Side-chain edits in a minibinder for a bacterial DUF952 protein

The target was a bacterial DUF952 domain-containing protein.

Target sequence: MILHITTHKEWEKAQAEGAYMAPSLKKEGFIHCSTSEQAIDTANHIFKGQHGLAILCIDETRLTSKLIYEKPISVGQHKPSNDKLFPHIYGAINLAAVIKVVDFPANEEGFFVLPQEIIL

Starting sequence of the 64-residue binder: DEEEELDALVDPEILIQGARNNVEYNGGRIEPDSVQARFVRRIYRRYREAFADDPEMLAFLRRQ

Folding the sequences together gives this model.
Amino acid sequence: MILHITTHKEWEKAQAEGAYMAPSLKKEGFIHCSTSEQAIDTANHIFKGQHGLAILCIDETRLTSKLIYEKPISVGQHKPSNDKLFPHIYGAINLAAVIKVVDFPANEEGFFVLPQEIIL
Amino acid sequence: DEEEELDALVDPEILIQGARNNVEYNGGRIEPDSVQARFVRRIYRRYREAFADDPEMLAFLRRQ
């Protein structure tokens, strides 16, 4: 299972259109995802203080678009001991692959913690 | 246009690798009018020399 951090508004739009298309698909050619171990660091670095967020829980076996685990693209900055592979989706996310949508509010201090619905 | 301005704001290596990966990973499953096909053609047009040694990319573009 992989995670994608988005907004409730973007998820509502995806349901109306029949597929989820993050802005990065048009801009960079793929959708950024994370494992549950990666999601909180990503959230606190990129989404800190934002509201209206949701996590899409994605079943990798139901994806119709190609899923690749790869290093973040970084010019001359490969650190093998610190570089982890991130899941990237090279296409739209089909709605059937989204098995759970979880509300993702910041805590009282403005930071994110992994929701209990995702911690099995 | 607007897409070219957005491309200027992104690291070229990210765009070039994204275009290569779309062709390599999706191959013939990329529809001609899709978001992915438009992205690949846009990045190829902008960075042609980066794909001179990429026969898979050139074959994809000839099919379009």

All structures and binding outcomes described here were computed predictions, and none was measured in an experiment.

The first candidate changed the binder's Arg29 to Asn and Arg42 to Leu. Arg29, in a loop, had no lasting target contact, while Arg42, in helix 3, hydrogen-bonded to the backbone of target Lys26. Predicted affinity fell sharply, and the binder could not be placed reliably. Leucine's side chain cannot form that bond, a plausible cause, although the loop edit may have contributed.

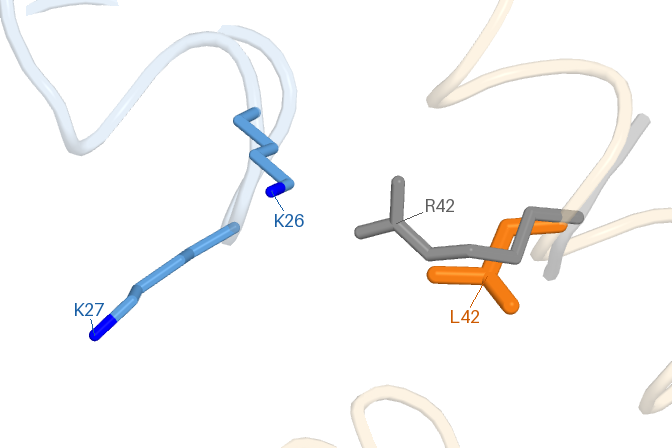
Arg42 to Leu beside target Lys26 and Lys27, with the old side chain in gray, the new one in orange and target residues in blue. Only one of the repeated predictions is pictured each time, with dashes for its possible hydrogen bonds; the discussion ignores those that don't recur across predictions.

Two edits in helix 2 followed, Ile14 to Tyr and Tyr25 to Glu. Ile14 had rested against target Ile73, and Tyr25 against target Lys66, Ile68 and Tyr90. The pair brought a large predicted loss and left the binding mode uncertain. Glutamate probably suited the largely nonpolar contacts of Tyr25 poorly, but the two effects could not be separated.

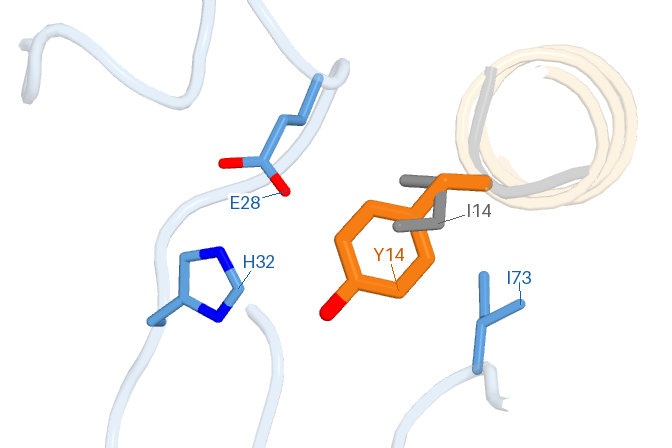
Ile14 to Tyr, overlaid on the parent pose, near target Glu28, His32 and Ile73.

Gln17, a helix 2 residue without a steady target partner, was next changed to Arg. This was predicted to destabilize the complex severely, and no dependable arrangement emerged. The contacts did not explain the result, though a longer, charged side chain may have been hard to accommodate.

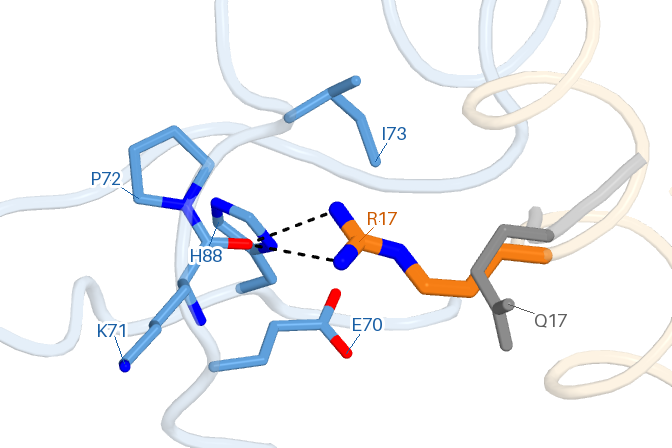
Gln17 to Arg near target Glu70, Lys71, Pro72, Ile73 and His88.

The edit Glu13 to Gly removed another helix 2 side chain with no persistent contact. Predicted affinity was essentially unchanged. The glycine only grazed target Ile73 and Val75, suggesting that the glutamate had contributed little. The edit was not kept.

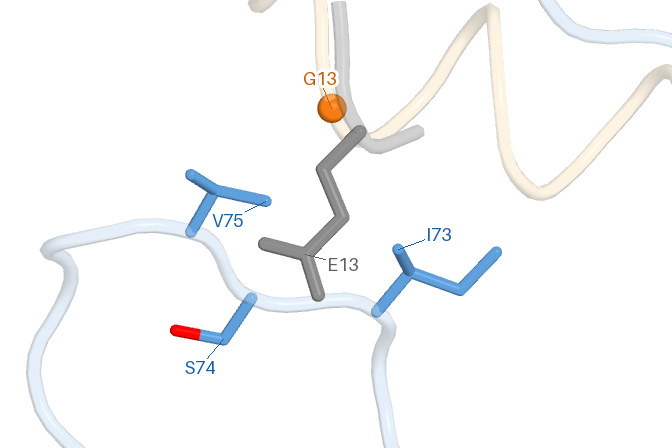
Glu13 to Gly beside target Ile73, Ser74 and Val75.

In helix 3, Gln36, which lay against target Gly91, became Asp. The edit was expected to hurt binding badly, and the binder's position became unclear. Aspartate is shorter and negatively charged, so it may have lost the contact or faced backbone carbonyls unfavorably.

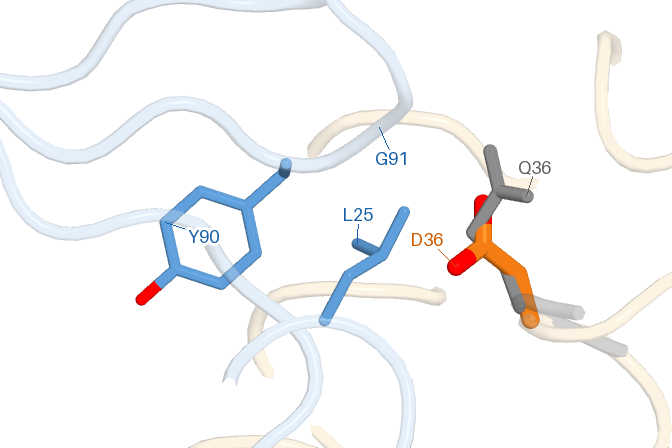
Gln36 to Asp, overlaid on the parent pose, with target Leu25, Tyr90 and Gly91.

Another candidate combined Tyr25 to Glu with Asn26 to Glu. These edits replaced the ring that met target Lys66, Ile68 and Tyr90 and the helix 2 amide that hydrogen-bonded to the backbone of target Tyr90. A steep predicted loss followed, with no trustworthy pose. Adjacent carboxylates probably reproduced neither interaction, though the share of each edit was unknown.

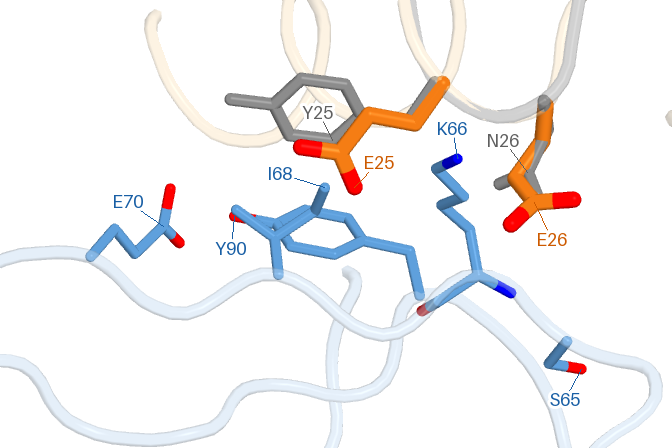
Tyr25 to Glu and Asn26 to Glu, overlaid on the parent pose, near target Lys66, Ile68, Glu70 and Tyr90.

The binder's Phe39, in helix 3, lay across target Lys27, Glu28 and Gly29 and was changed to Trp. Predicted affinity dropped far below that of the parent sequence, and the complex was poorly defined. Since tryptophan is also aromatic, the site appeared sensitive to the size and shape of the ring.

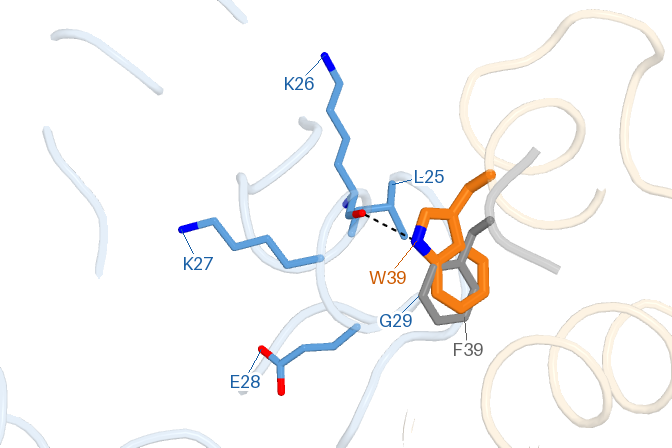
Phe39 to Trp beside the target segment from Leu25 to Gly29.

Val35 to Ile added one carbon to a helix 3 side chain that touched target Leu25 and Lys26. There was no appreciable predicted gain or loss. Isoleucine retained both contacts and reached target Met21, while binder Val10 met target Glu28. The site seemed to have spare room that offered little reward, and the parent sequence was retained.

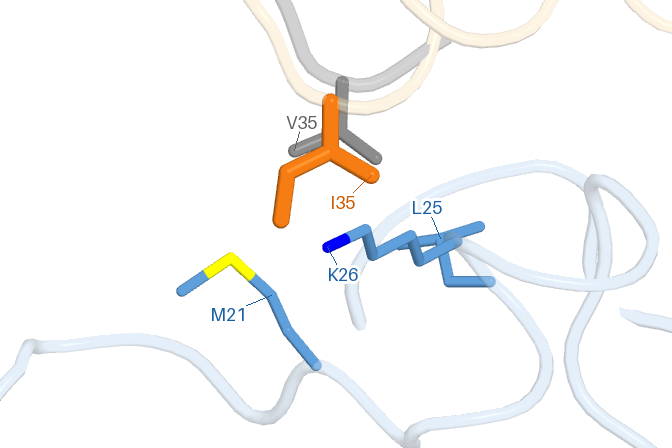
Val35 to Ile with target Met21, Leu25 and Lys26.

Asn26 to Leu was then made alone, at the binder residue bonded to the backbone of target Tyr90. It was predicted to destabilize the complex greatly, and no convincing pose remained. Leucine resembles asparagine in size but lacks its amide. Like the earlier glutamate, it cannot donate a side-chain hydrogen bond, which suggested that this position needed a donor.

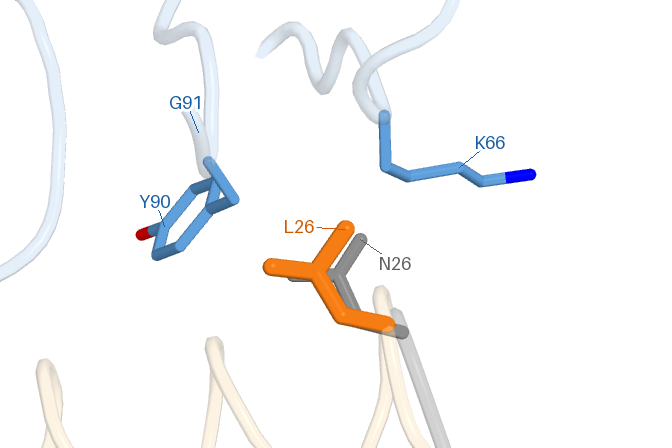
Asn26 to Leu, overlaid on the parent pose, with target Lys66, Tyr90 and Gly91.

Tyr25 to Trp enlarged the binder ring that sat against target Lys66, Ile68 and Tyr90. Predicted affinity fell, though less than with the glutamate pairs, and placement was again uncertain. An aromatic replacement may have preserved some packing while lacking tyrosine's shape and hydroxyl.

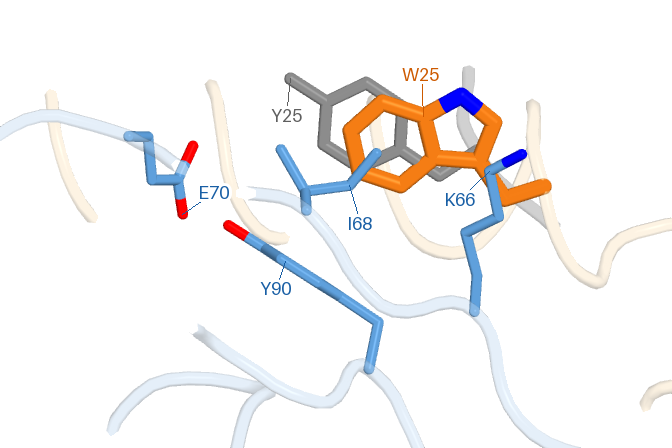
Tyr25 to Trp among target Lys66, Ile68, Glu70 and Tyr90.

The next candidate changed only Arg42 to Tyr, at the site of the hydrogen bond to the backbone of target Lys26. The result was a predicted loss, without a well-defined complex. Neither tyrosine nor the earlier leucine has arginine's flexible reach and multiple donors, which probably suited this stretch of target backbone.

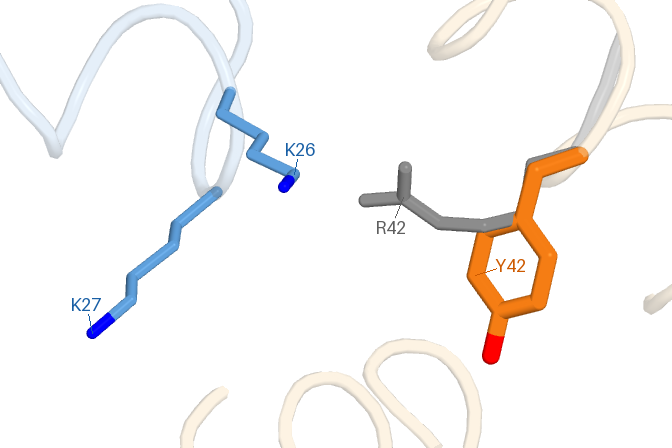
Arg42 to Tyr beside target Lys26 and Lys27.

Asn22, in helix 2, hydrogen-bonded to the backbone of target Gly29 and was replaced by Trp. This was expected to hurt considerably, and the binder found no reliable orientation. A bond to the main chain requires close approach, which the bulky indole probably prevented.

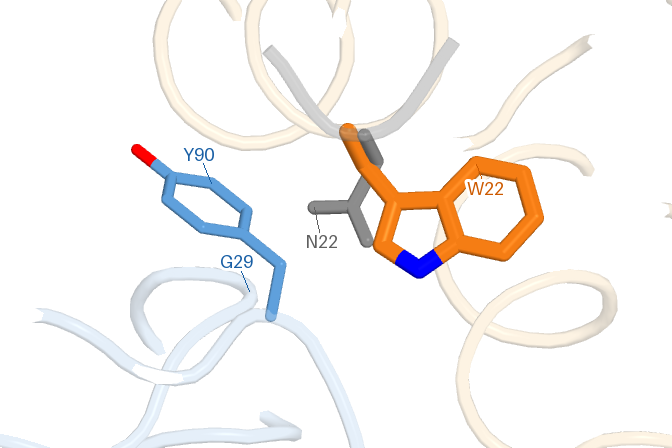
Asn22 to Trp near target Gly29 and Tyr90.

Asn21 to Phe was paired with Phe39 to His. Asn21, in helix 2, had both touched and hydrogen-bonded to target Tyr90, while Phe39 covered target Lys27 through Gly29. Predicted affinity fell steeply, and the pose was unresolved. One edit removed a polar group and the other made a ring smaller and more polar, so either could have been responsible.

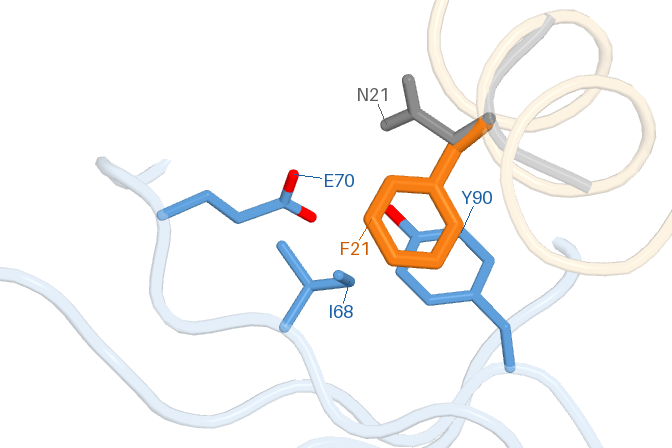
Asn21 to Phe, overlaid on the parent pose, with target Ile68, Glu70 and Tyr90.

Glu3 to Tyr, in helix 1, was combined with Ile14 to Lys. The old residues had contacted target Lys26 and Ile73, respectively. Predicted affinity rose, and this candidate became the parent sequence. Tyr3 only brushed target Lys26, whereas Lys14 kept the Ile73 contact. Binder Asp11 also met target Val75, and binder Tyr25 gained a hydrogen bond to target Glu70. Lysine may have offered nonpolar carbons to Ile73 and a positive charge near target Glu28, but neither edit could be credited alone.

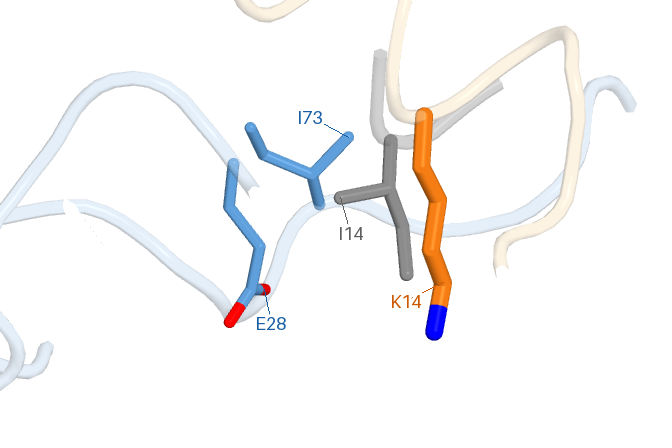
Ile14 to Lys near target Glu28 and Ile73.

Gly18, in helix 2, made only faint contact with target Glu28, Ile73 and Tyr90 and was changed to Pro. The edit was predicted to stabilize the complex and was carried forward. The binder shifted, and Pro18 settled against target Phe30 and Ile73. Binder Leu15 reached target Glu28, and Gln36 bonded to the backbone of target Tyr90. The binder's Asp11 and Gln17 lost their contacts with target Val75 and Ile73, and Tyr25 lost its Glu70 bond. Proline often disrupts helices, but here its compact ring probably filled a hydrophobic space that glycine had left empty.

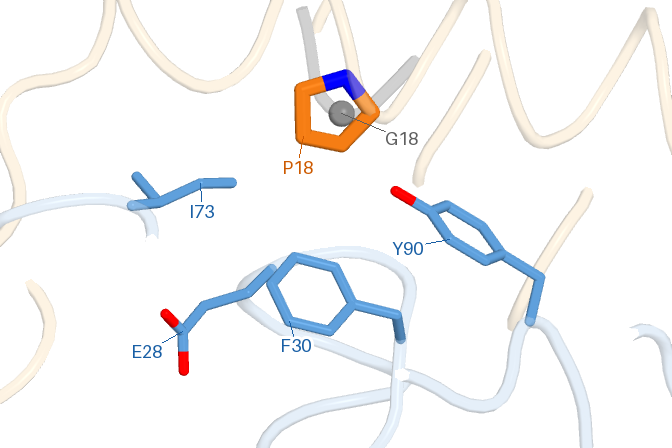
Gly18 to Pro among target Glu28, Phe30, Ile73 and Tyr90.

Glu24 to Arg reversed the charge of a helix 2 residue with no stable target contact. It gave a predicted gain and joined the parent sequence. Arg24 had no steady partner either, but binder Tyr25 recovered its bond to target Glu70, Gln36 met target Gly91, and Arg42 bonded to the backbone of target Lys27. Contacts of binder Leu15 with target Glu28 and of Gln36 with target Leu25 disappeared. The benefit was presumably indirect, perhaps electrostatic.

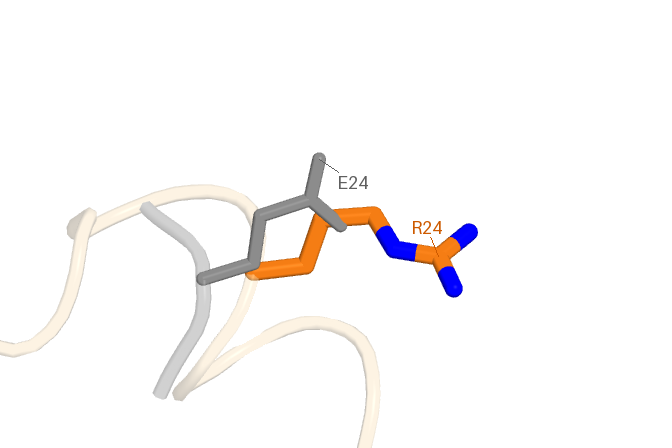
Arg24 in place of Glu24, with no target residue close enough to be drawn.

Phe39 to Arg replaced the binder ring lying over target Lys27, Glu28 and Gly29. A large predicted loss resulted. In a shifted pose, Arg39 touched only Glu28. Binder Tyr3 left target Lys27 for Gly76 and Gln77, and Asp7 bonded to the backbone of target Ser74, while Lys14 lost target Ile73 and Asn21 lost its bond to target Tyr90. Together with the tryptophan and paired histidine results, this suggested that phenylalanine's fit mattered more than a charge complementary to Glu28.

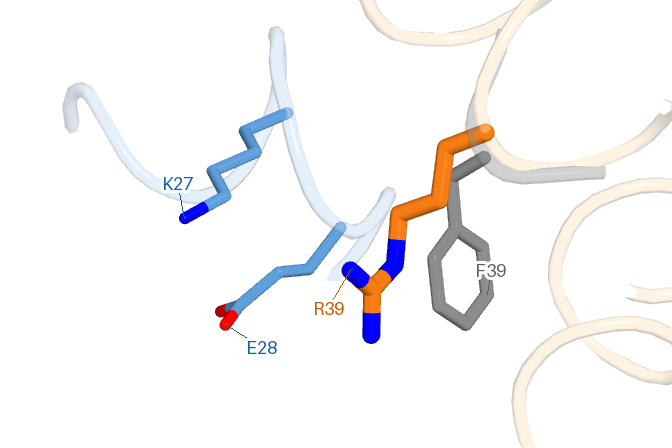
Phe39 to Arg near target Lys27 and Glu28, with the parent binder overlaid on the new pose.

Ile16 to Val shortened a helix 2 side chain that had no regular target contact. Predicted affinity fell. Valine also stayed clear of the target, but the binder moved. Its Val35 reached target Met21, while Tyr25 lost its bond to target Glu70 and its contact with Tyr90, and Gln36 lost target Gly91. Ile16 may have supported the binder's own fold, although the contacts did not establish this.

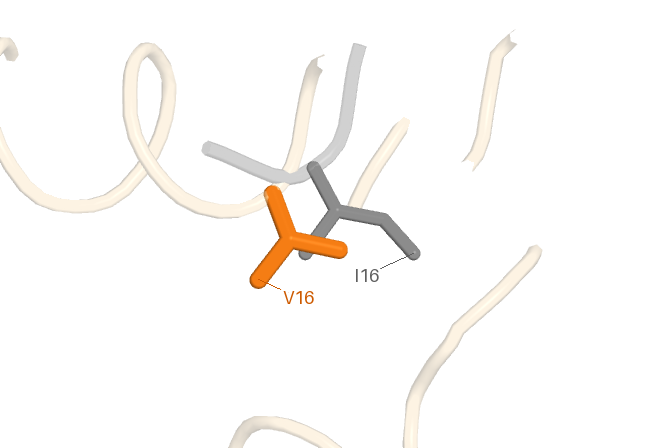
Ile16 to Val, with no target residue near enough to be shown.

The best design therefore carried Glu3 to Tyr, Ile14 to Lys, Gly18 to Pro and Glu24 to Arg. Its predicted affinity was far above that of the starting sequence, and its interface was modelled with confidence.

Final sequence: DEYEELDALVDPEKLIQPARNNVRYNGGRIEPDSVQARFVRRIYRRYREAFADDPEMLAFLRRQ

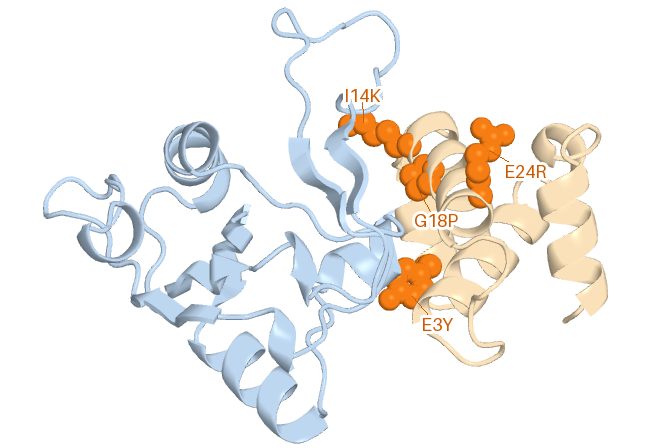
The final complex, with the target in pale blue, the binder in pale orange and side chains that differ from the start as orange spheres.

Overall, the predictions favored closely fitting rings surrounded by hydrogen bonds to the target's backbone. Binder Phe39 covered target Lys27 through Gly29, Tyr25 lay against target Lys66, Ile68 and Tyr90 while bonding to Glu70, and Pro18 met target Phe30 and Ile73. Polar binder side chains supplied the backbone bonds, Asn22 to target Gly29, Asn26 and Gln36 to Tyr90, and Arg42 to Lys26 and Lys27. Binder Asn21 also bonded to target Tyr90. Tyr3 with Lys14, and Arg at position 24, were favored, while position 35 accepted Val or Ile and position 13 tolerated Gly. The predictions argued against larger or charged replacements for the aromatic rings, against bulky, nonpolar or acidic replacements for the backbone-binding residues, and against assuming that residues without steady contacts, such as the starting Ile16 and Gln17, could be changed freely.